Student: The target is a cyclophilin-like domain-containing protein from Bacilli.

Target sequence: MSMKLKIKDNDIPVDWELNQAVYTLNEDAQKSPINVKMEKYGGFEQVGFLGKNYPRSDKHIKTEVGDIVLYNGNNIVIFYGQNSWSYTKLGRIKLSDNQIVDLLSNEELLLTLTS

Starting nanobody, numbered sequentially: EVQLVESGGGLVQPGGSLRLSCAASGFDLRSYNVHWVRQAPGKGLEWIGFILDDGDIGAAPSLKSLVTISRDNSKNTLYLQMNSLRAEDTATYYCVRDFIAAFDEEEDHWGQGTTVTVSS

Predicted complex (target, then binder):
Amino acid sequence: MSMKLKIKDNDIPVDWELNQAVYTLNEDAQKSPINVKMEKYGGFEQVGFLGKNYPRSDKHIKTEVGDIVLYNGNNIVIFYGQNSWSYTKLGRIKLSDNQIVDLLSNEELLLTLTS
Amino acid sequence: EVQLVESGGGLVQPGGSLRLSCAASGFDLRSYNVHWVRQAPGKGLEWIGFILDDGDIGAAPSLKSLVTISRDNSKNTLYLQMNSLRAEDTATYYCVRDFIAAFDEEEDHWGQGTTVTVSS
Repeated sequence: MSMKLKIKDNDIPVDWELNQAVYTLNEDAQKSPINVKMEKYGGFEQVGFLGKNYPRSDKHIKTEVGDIVLYNGNNIVIFYGQNSWSYTKLGRIKLSDNQIVDLLSNEELLLTLTS
Repeated sequence: EVQLVESGGGLVQPGGSLRLSCAASGFDLRSYNVHWVRQAPGKGLEWIGFILDDGDIGAAPSLKSLVTISRDNSKNTLYLQMNSLRAEDTATYYCVRDFIAAFDEEEDHWGQGTTVTVSS
């Protein structure tokens, strides 16, 4: 998978899932960068509207620090805490928990997907 | 009617311990995810941890060694034990049922909160 994640101008290492949502995001990112305004929610996740619906493969998932999910087909969510709900898993950030918390604890941030 | 009532807050000295309670009514705690969150004066929400409907317990990485979450099913009550309290632990503490991202706010059920003040 050649899709790249950038947060706050940092290239973020990610293990991406092999599913239709990630495949479709990768196709869109190849055409042009996907820029998402992310906002802090609940003190443990960043949430951003993708502007369109992506294919869903929702499962009941216990998320962990660093998990990247699709919520309701149209929001990208990245965790720096934990939750349990119906999501489509997109990937997982490959940084330490402390690095992830520091990266994502802002009120807002810009997320960019490129391929 | 779904209700969550936090209690046990108060004034505590640094280094002290405190146990907060979240009494649930109108639903069975065993069947829902319930979270502890807090809000320090002038600050945003901070997630503390949860107990899930299957009994799994988790906590924020920075708080794992300082807090213990437990449940008494006979009293339908959730607990937050906090140890080695510091001034930065001063906050209003809430329990929240089904704490999900803002697009489905009708799922969230909040208690009124209980205030902890850590001061010498």

All structures here are modelled, so every effect on binding is a prediction rather than a measurement.

What does the binder mutation A102M, in CDR3, do?

Tutor: Predicted binding is essentially unchanged. A102 rests against target Y41, whereas the longer methionine only grazes that ring, and binder I100 loses contact with target Y71. The starting design remains the incumbent, the best so far and the one each new variant is made from.

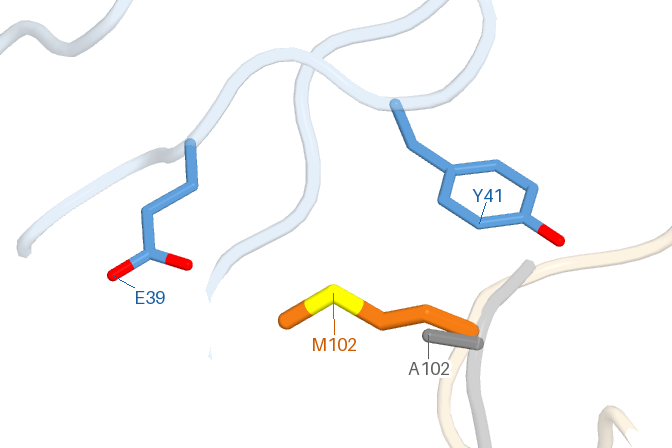
A102M beside target E39 and Y41, with the old side chain in gray, the new one in orange and target residues in blue. The close-ups each come from a single predicted structure, whose polar contacts are dashed; some don't hold up in repeat predictions, and the text doesn't count them.

Student: What about I100Y, in the same loop?

Tutor: It ranks about the same, so I100 stays. Tyrosine keeps the backbone hydrogen bond to target Y41 but gives up isoleucine's contacts with target Y71, W85 and Y87. New contacts elsewhere may compensate, including binder A101 with target Y71 and binder P61 with target D97.

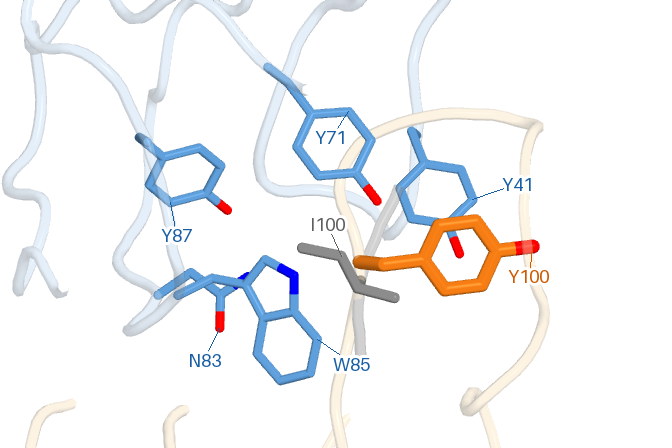
I100Y with target Y41, Y71, N83, W85 and Y87.

Student: And removing a side chain, with A102G?

Tutor: The variant comes out level in the prediction and is not kept. Alanine's contact with target Y41 goes, and glycine merely brushes target Y71. The methyl group seems to contribute little.

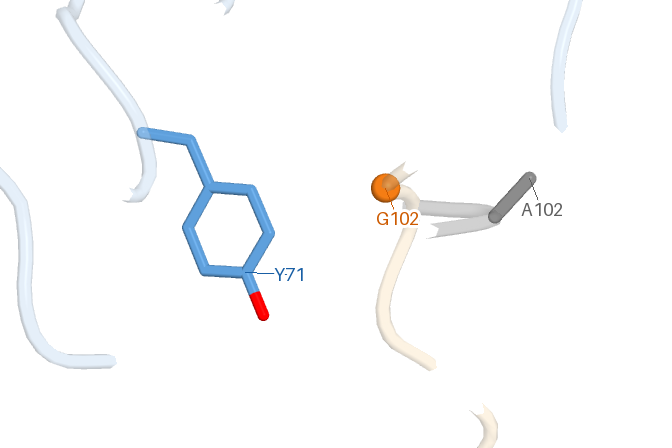
A102G near target Y71, with the old binder laid onto the new pose.

Student: How does I100P compare?

Tutor: Predicted binding is about the same, and the incumbent stands. Proline retains the backbone hydrogen bond to target Y41 and still meets W85, but loses Y71 and Y87, while binder A101 picks up target Y71. That bond survives with isoleucine, tyrosine and proline, which suggests that the main chain matters more here than the side chain.

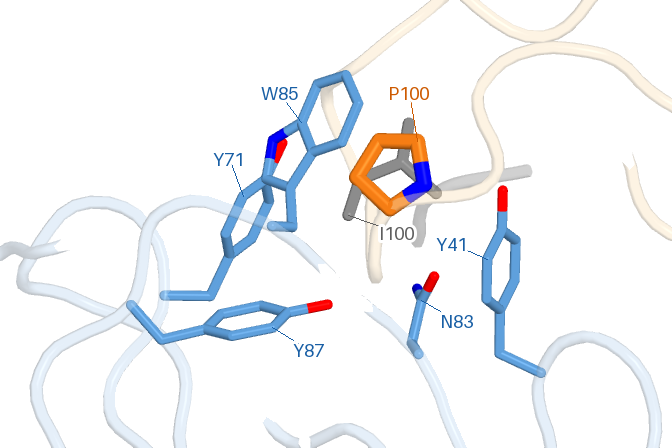
I100P among target Y41, Y71, N83, W85 and Y87.

Student: In CDR2, what happens with F50R?

Tutor: It ranks worse and is set aside. F50 lies against target Q82 and N83, but with arginine the complex cannot be modelled reliably, so its contacts are unknown. A flexible, charged chain may be a poor substitute for a flat ring against those residues, polar though they are.

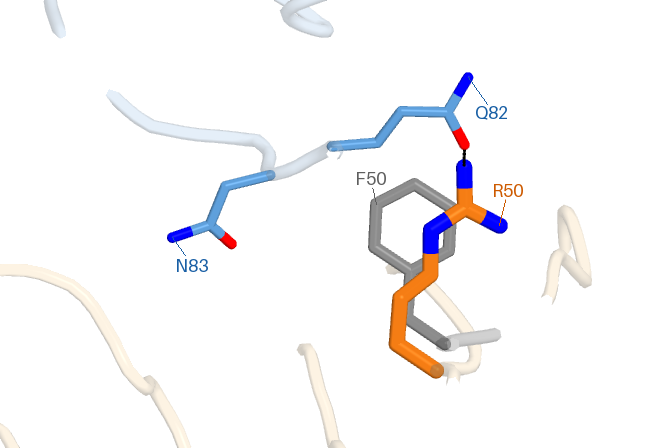
F50R with target Q82 and N83.

Student: And D54P, further along CDR2?

Tutor: Predicted binding is reduced, so D54 stays. The aspartate forms a salt bridge with target K62, and the proline variant has no dependable placement on the target. Proline both removes the charge and restricts the backbone, and either could be responsible.

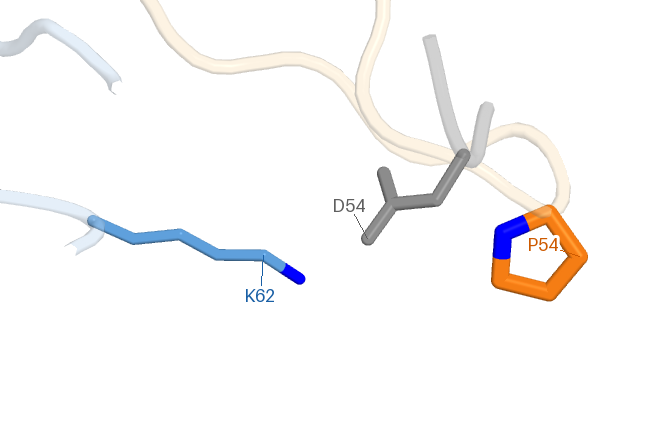
D54P near target K62, with the variant laid onto the earlier design's pose.

Student: Back in CDR3, what does D98L do?

Tutor: It comes out far behind in the prediction and is dropped. D98 sits against target W85. Leucine might seem a natural partner for tryptophan, yet no trustworthy binding arrangement emerges. Perhaps the aspartate helps shape CDR3, though its contact with the target does not establish that.

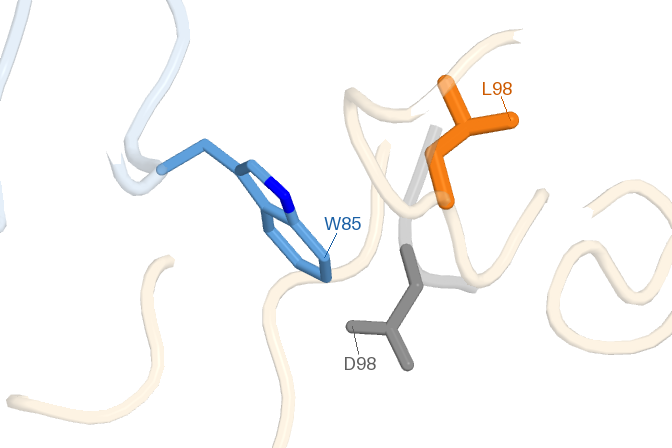
D98L near target W85, with the variant laid onto the earlier design's pose.

Student: How does F50Y fare in CDR2?

Tutor: It ranks level with the incumbent, which keeps F50. Tyrosine holds the contact with target Q82 but not N83, which binder L52 now meets. Binder D53 gains hydrogen bonds to target H60 and S84, while binder L45 leaves target G42. The gains and losses appear to cancel.

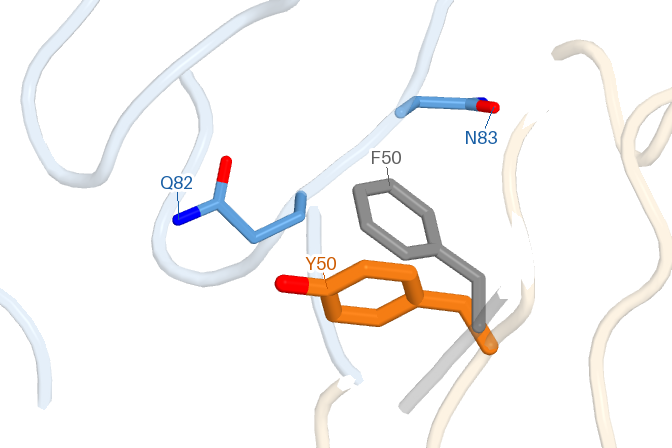
F50Y beside target Q82 and N83.

Student: What about an aromatic ring in CDR3, with D98F?

Tutor: This variant ranks worse, and D98 is retained. In place of the aspartate's contact with target W85, there is only an uncertain complex. Both leucine and phenylalanine fall behind, so this position may need a small or polar side chain.

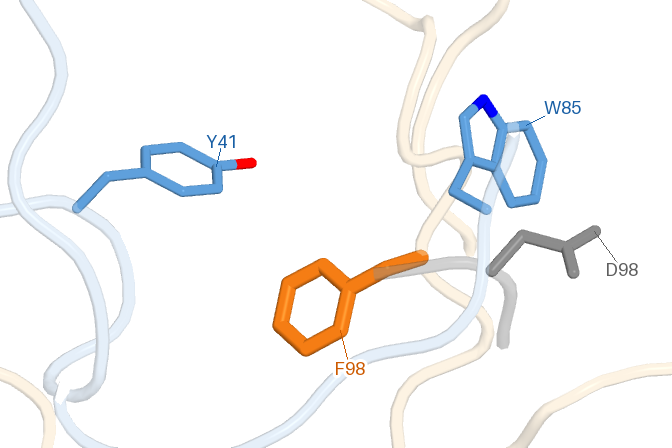
D98F with target Y41 and W85, the variant laid onto the earlier design's pose.

Student: And next door, F99L?

Tutor: The modelled interface improves, and this variant becomes the incumbent. Like phenylalanine, leucine nestles against target Y41, G42 and F44 and makes a backbone hydrogen bond to N83. The gains are in the binder's framework: L45 adds a backbone hydrogen bond to target K40, and W47 bonds backbone to backbone with target G43. The smaller side chain may let the two main chains settle closer together.

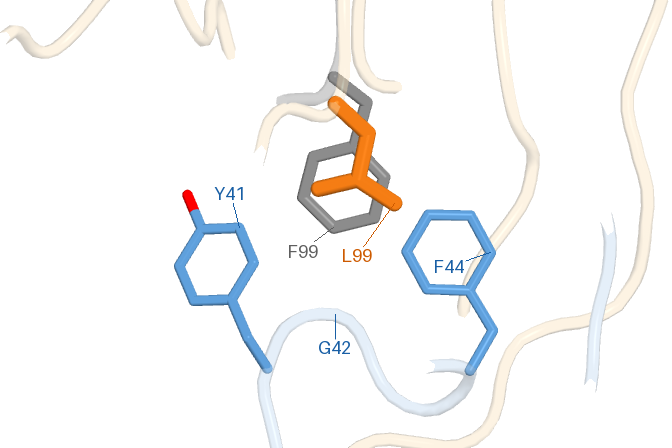
F99L with target Y41, G42 and F44.

Student: With L99 in place, what does A102K do?

Tutor: Predicted binding is effectively unchanged, so the mutation is not carried forward. In this incumbent, A102 has no consistent partner. Lysine reaches target Y41 and forms a salt bridge with E39, but the cost of ordering and desolvating a long, charged chain may offset those gains.

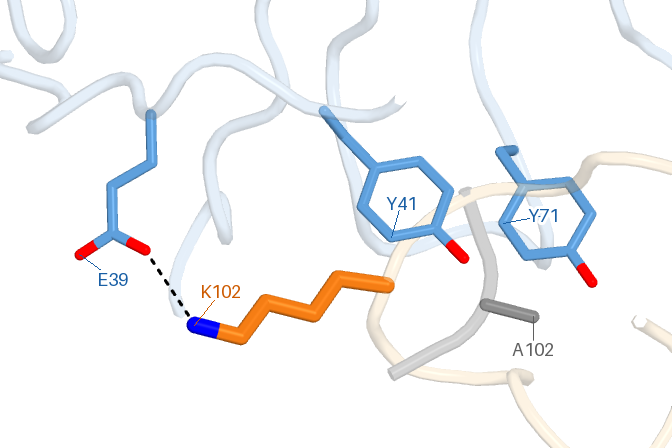
A102K with target E39, Y41 and Y71.

Student: What about A59S, in CDR2?

Tutor: It comes out even in the prediction, and A59 stays. Alanine and serine both just skim target Q82, so the added hydroxyl seems to have little to act on.

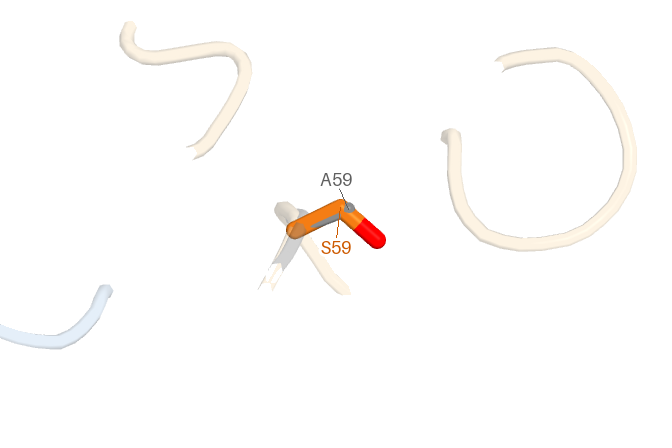
A59S, with no target residue close enough to be drawn.

Student: How does E107H fare in CDR3?

Tutor: It ranks better, and H107 joins L99 in the incumbent. Glutamate hardly reaches target W85, whereas histidine lies against it. A flat, largely neutral imidazole plausibly suits the tryptophan ring better than a carboxylate does.

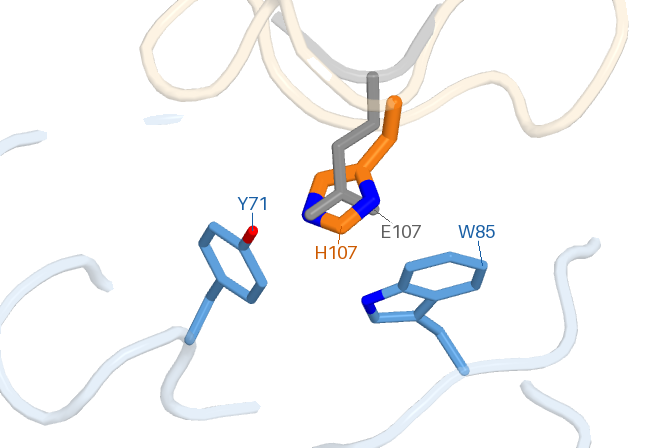
E107H beside target Y71 and W85.

Student: And L52P, in CDR2?

Tutor: This variant comes out ahead in the prediction and takes over as the incumbent. Leucine touches target K62 and S84, while proline only grazes S84, and binder N33 now presses against that serine too. The direct contacts alone do not explain the gain. Proline may steady the loop or leave room for N33.

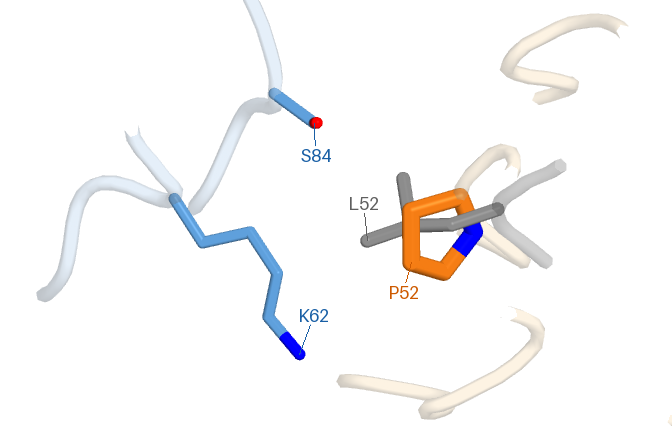
L52P with target K62 and S84.

Student: In CDR1, what does H35T do?

Tutor: Predicted binding is sharply reduced, so H35 stays. The histidine fits against target F44 and N83 and hydrogen-bonds to N83. With threonine, the binder's position is no longer well defined. The shorter side chain probably cannot supply the ring's combination of surface and polar reach.

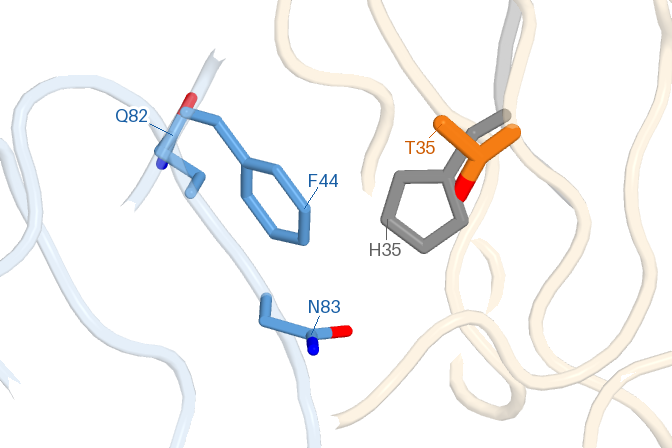
H35T with target F44, Q82 and N83.

Student: What happens with F50L in CDR2?

Tutor: The modelled interface deteriorates greatly, and F50 is kept. Leucine still meets target Q82 and N83, so the partners alone do not account for the drop. Since tyrosine is tolerated in the starting design and arginine is not, the position appears to favor an aromatic ring.

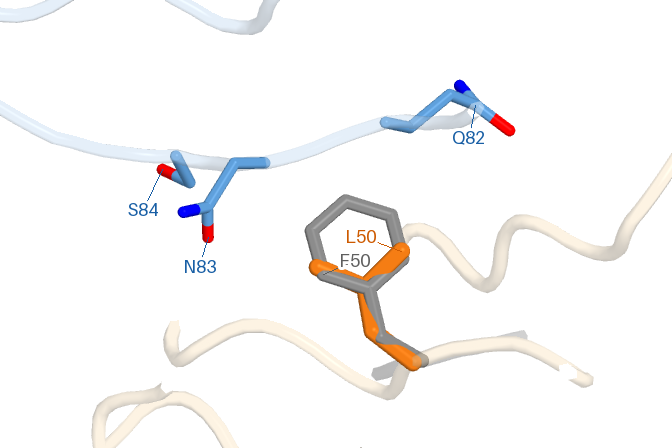
F50L beside target Q82, N83 and S84.

Student: And N33L, in CDR1?

Tutor: It ranks far worse and is discarded. N33 lies against target S84 and hydrogen-bonds to its backbone, while the leucine variant yields no reliable complex. Leucine is similar in size but lacks the amide, which points to the hydrogen bond as the likely requirement.

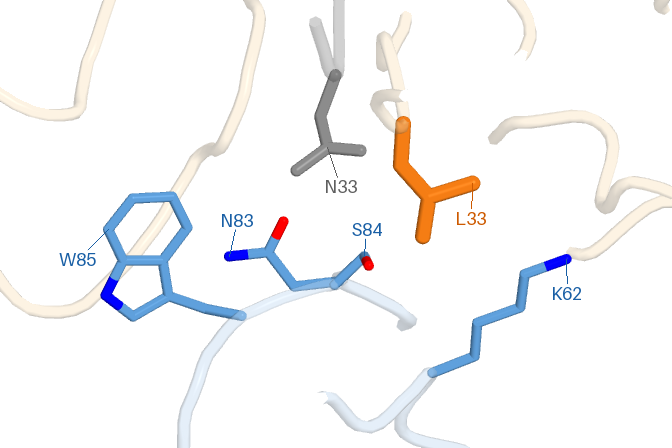
N33L with target K62, N83, S84 and W85.

Student: What if the CDR2 proline changes, with P52H?

Tutor: The variant falls far behind in the prediction, so P52 stays. Histidine makes fuller contact with target S84 and adds N83, but binder N33 and F50 lose their respective packing against those residues, and binder P61 leaves target V65. The larger residue seems to gain its contacts at the expense of more useful ones.

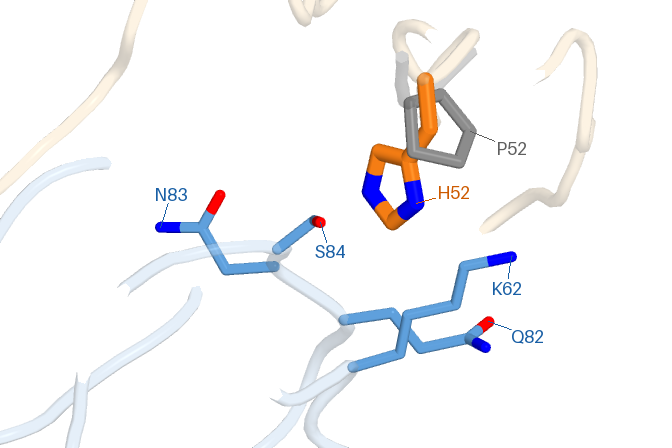
P52H with target K62, Q82, N83 and S84.

Student: How does D54Y compare, in the same loop?

Tutor: Predicted binding is about unchanged, and the incumbent holds. Tyrosine trades the aspartate's salt bridge to target K62 for contact with target H60, and binder D56 loses its bridge to K62 as well. Those bridges therefore look replaceable, and the setback with D54P may owe more to backbone restriction than to charge, although that variant has a different parent.

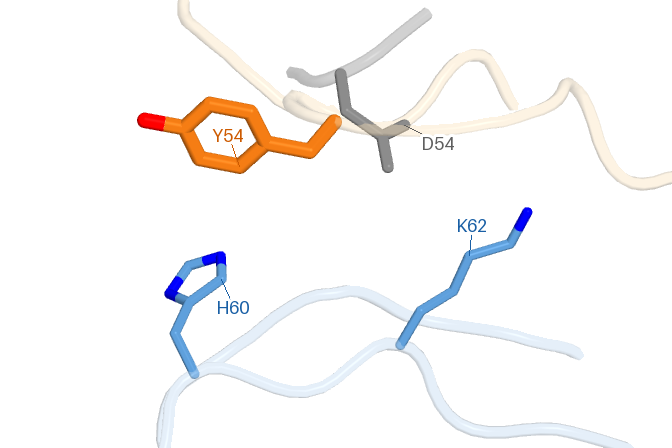
D54Y beside target H60 and K62.

Student: Which design ranks best overall?

Tutor: The one carrying F99L, E107H and L52P. It ranks far better than the start, and its interface is predicted with confidence.

Its sequence is: EVQLVESGGGLVQPGGSLRLSCAASGFDLRSYNVHWVRQAPGKGLEWIGFIPDDGDIGAAPSLKSLVTISRDNSKNTLYLQMNSLRAEDTATYYCVRDLIAAFDEEHDHWGQGTTVTVSS

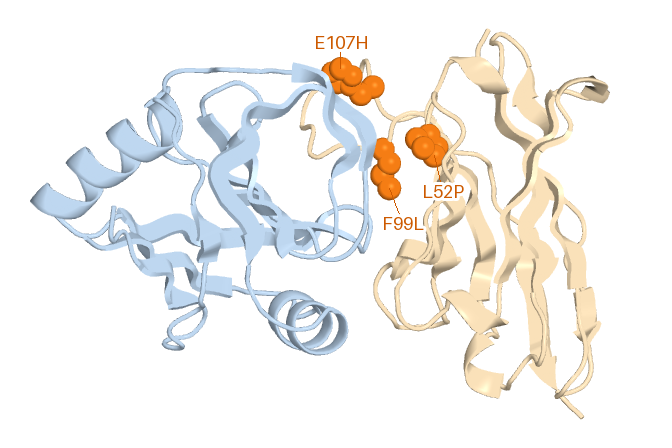
The whole final complex, with the target in pale blue, the binder in pale orange and side chains that differ from the start as orange spheres.

Student: So what does this target want from a binder?

Tutor: The predictions favor a close fit to two stretches of the target, Y41 to F44 and G81 to W85. On the binder, that means hydrogen-bonding side chains at N33 and H35 for target S84 and N83, an aromatic ring at 50 against target Q82, and leucine in preference to phenylalanine at 99. Target W85 is best served by binder D98 and H107, and compact proline is preferred at 52. Binder I100 and D108 add hydrogen bonds to target Y41, while framework residues L45, W47 and P61 extend the interface.

Binder positions 59, 100 and 102 tolerate the substitutions tried, without predicted gain, and 54 accepts tyrosine. The predictions argue against hydrophobic replacements at 33 and 98, shortening H35, losing the ring at 50, histidine at 52 and proline at 54. They favor side chains that fit while leaving their neighbors' packing and hydrogen bonds to target N83 and S84 intact.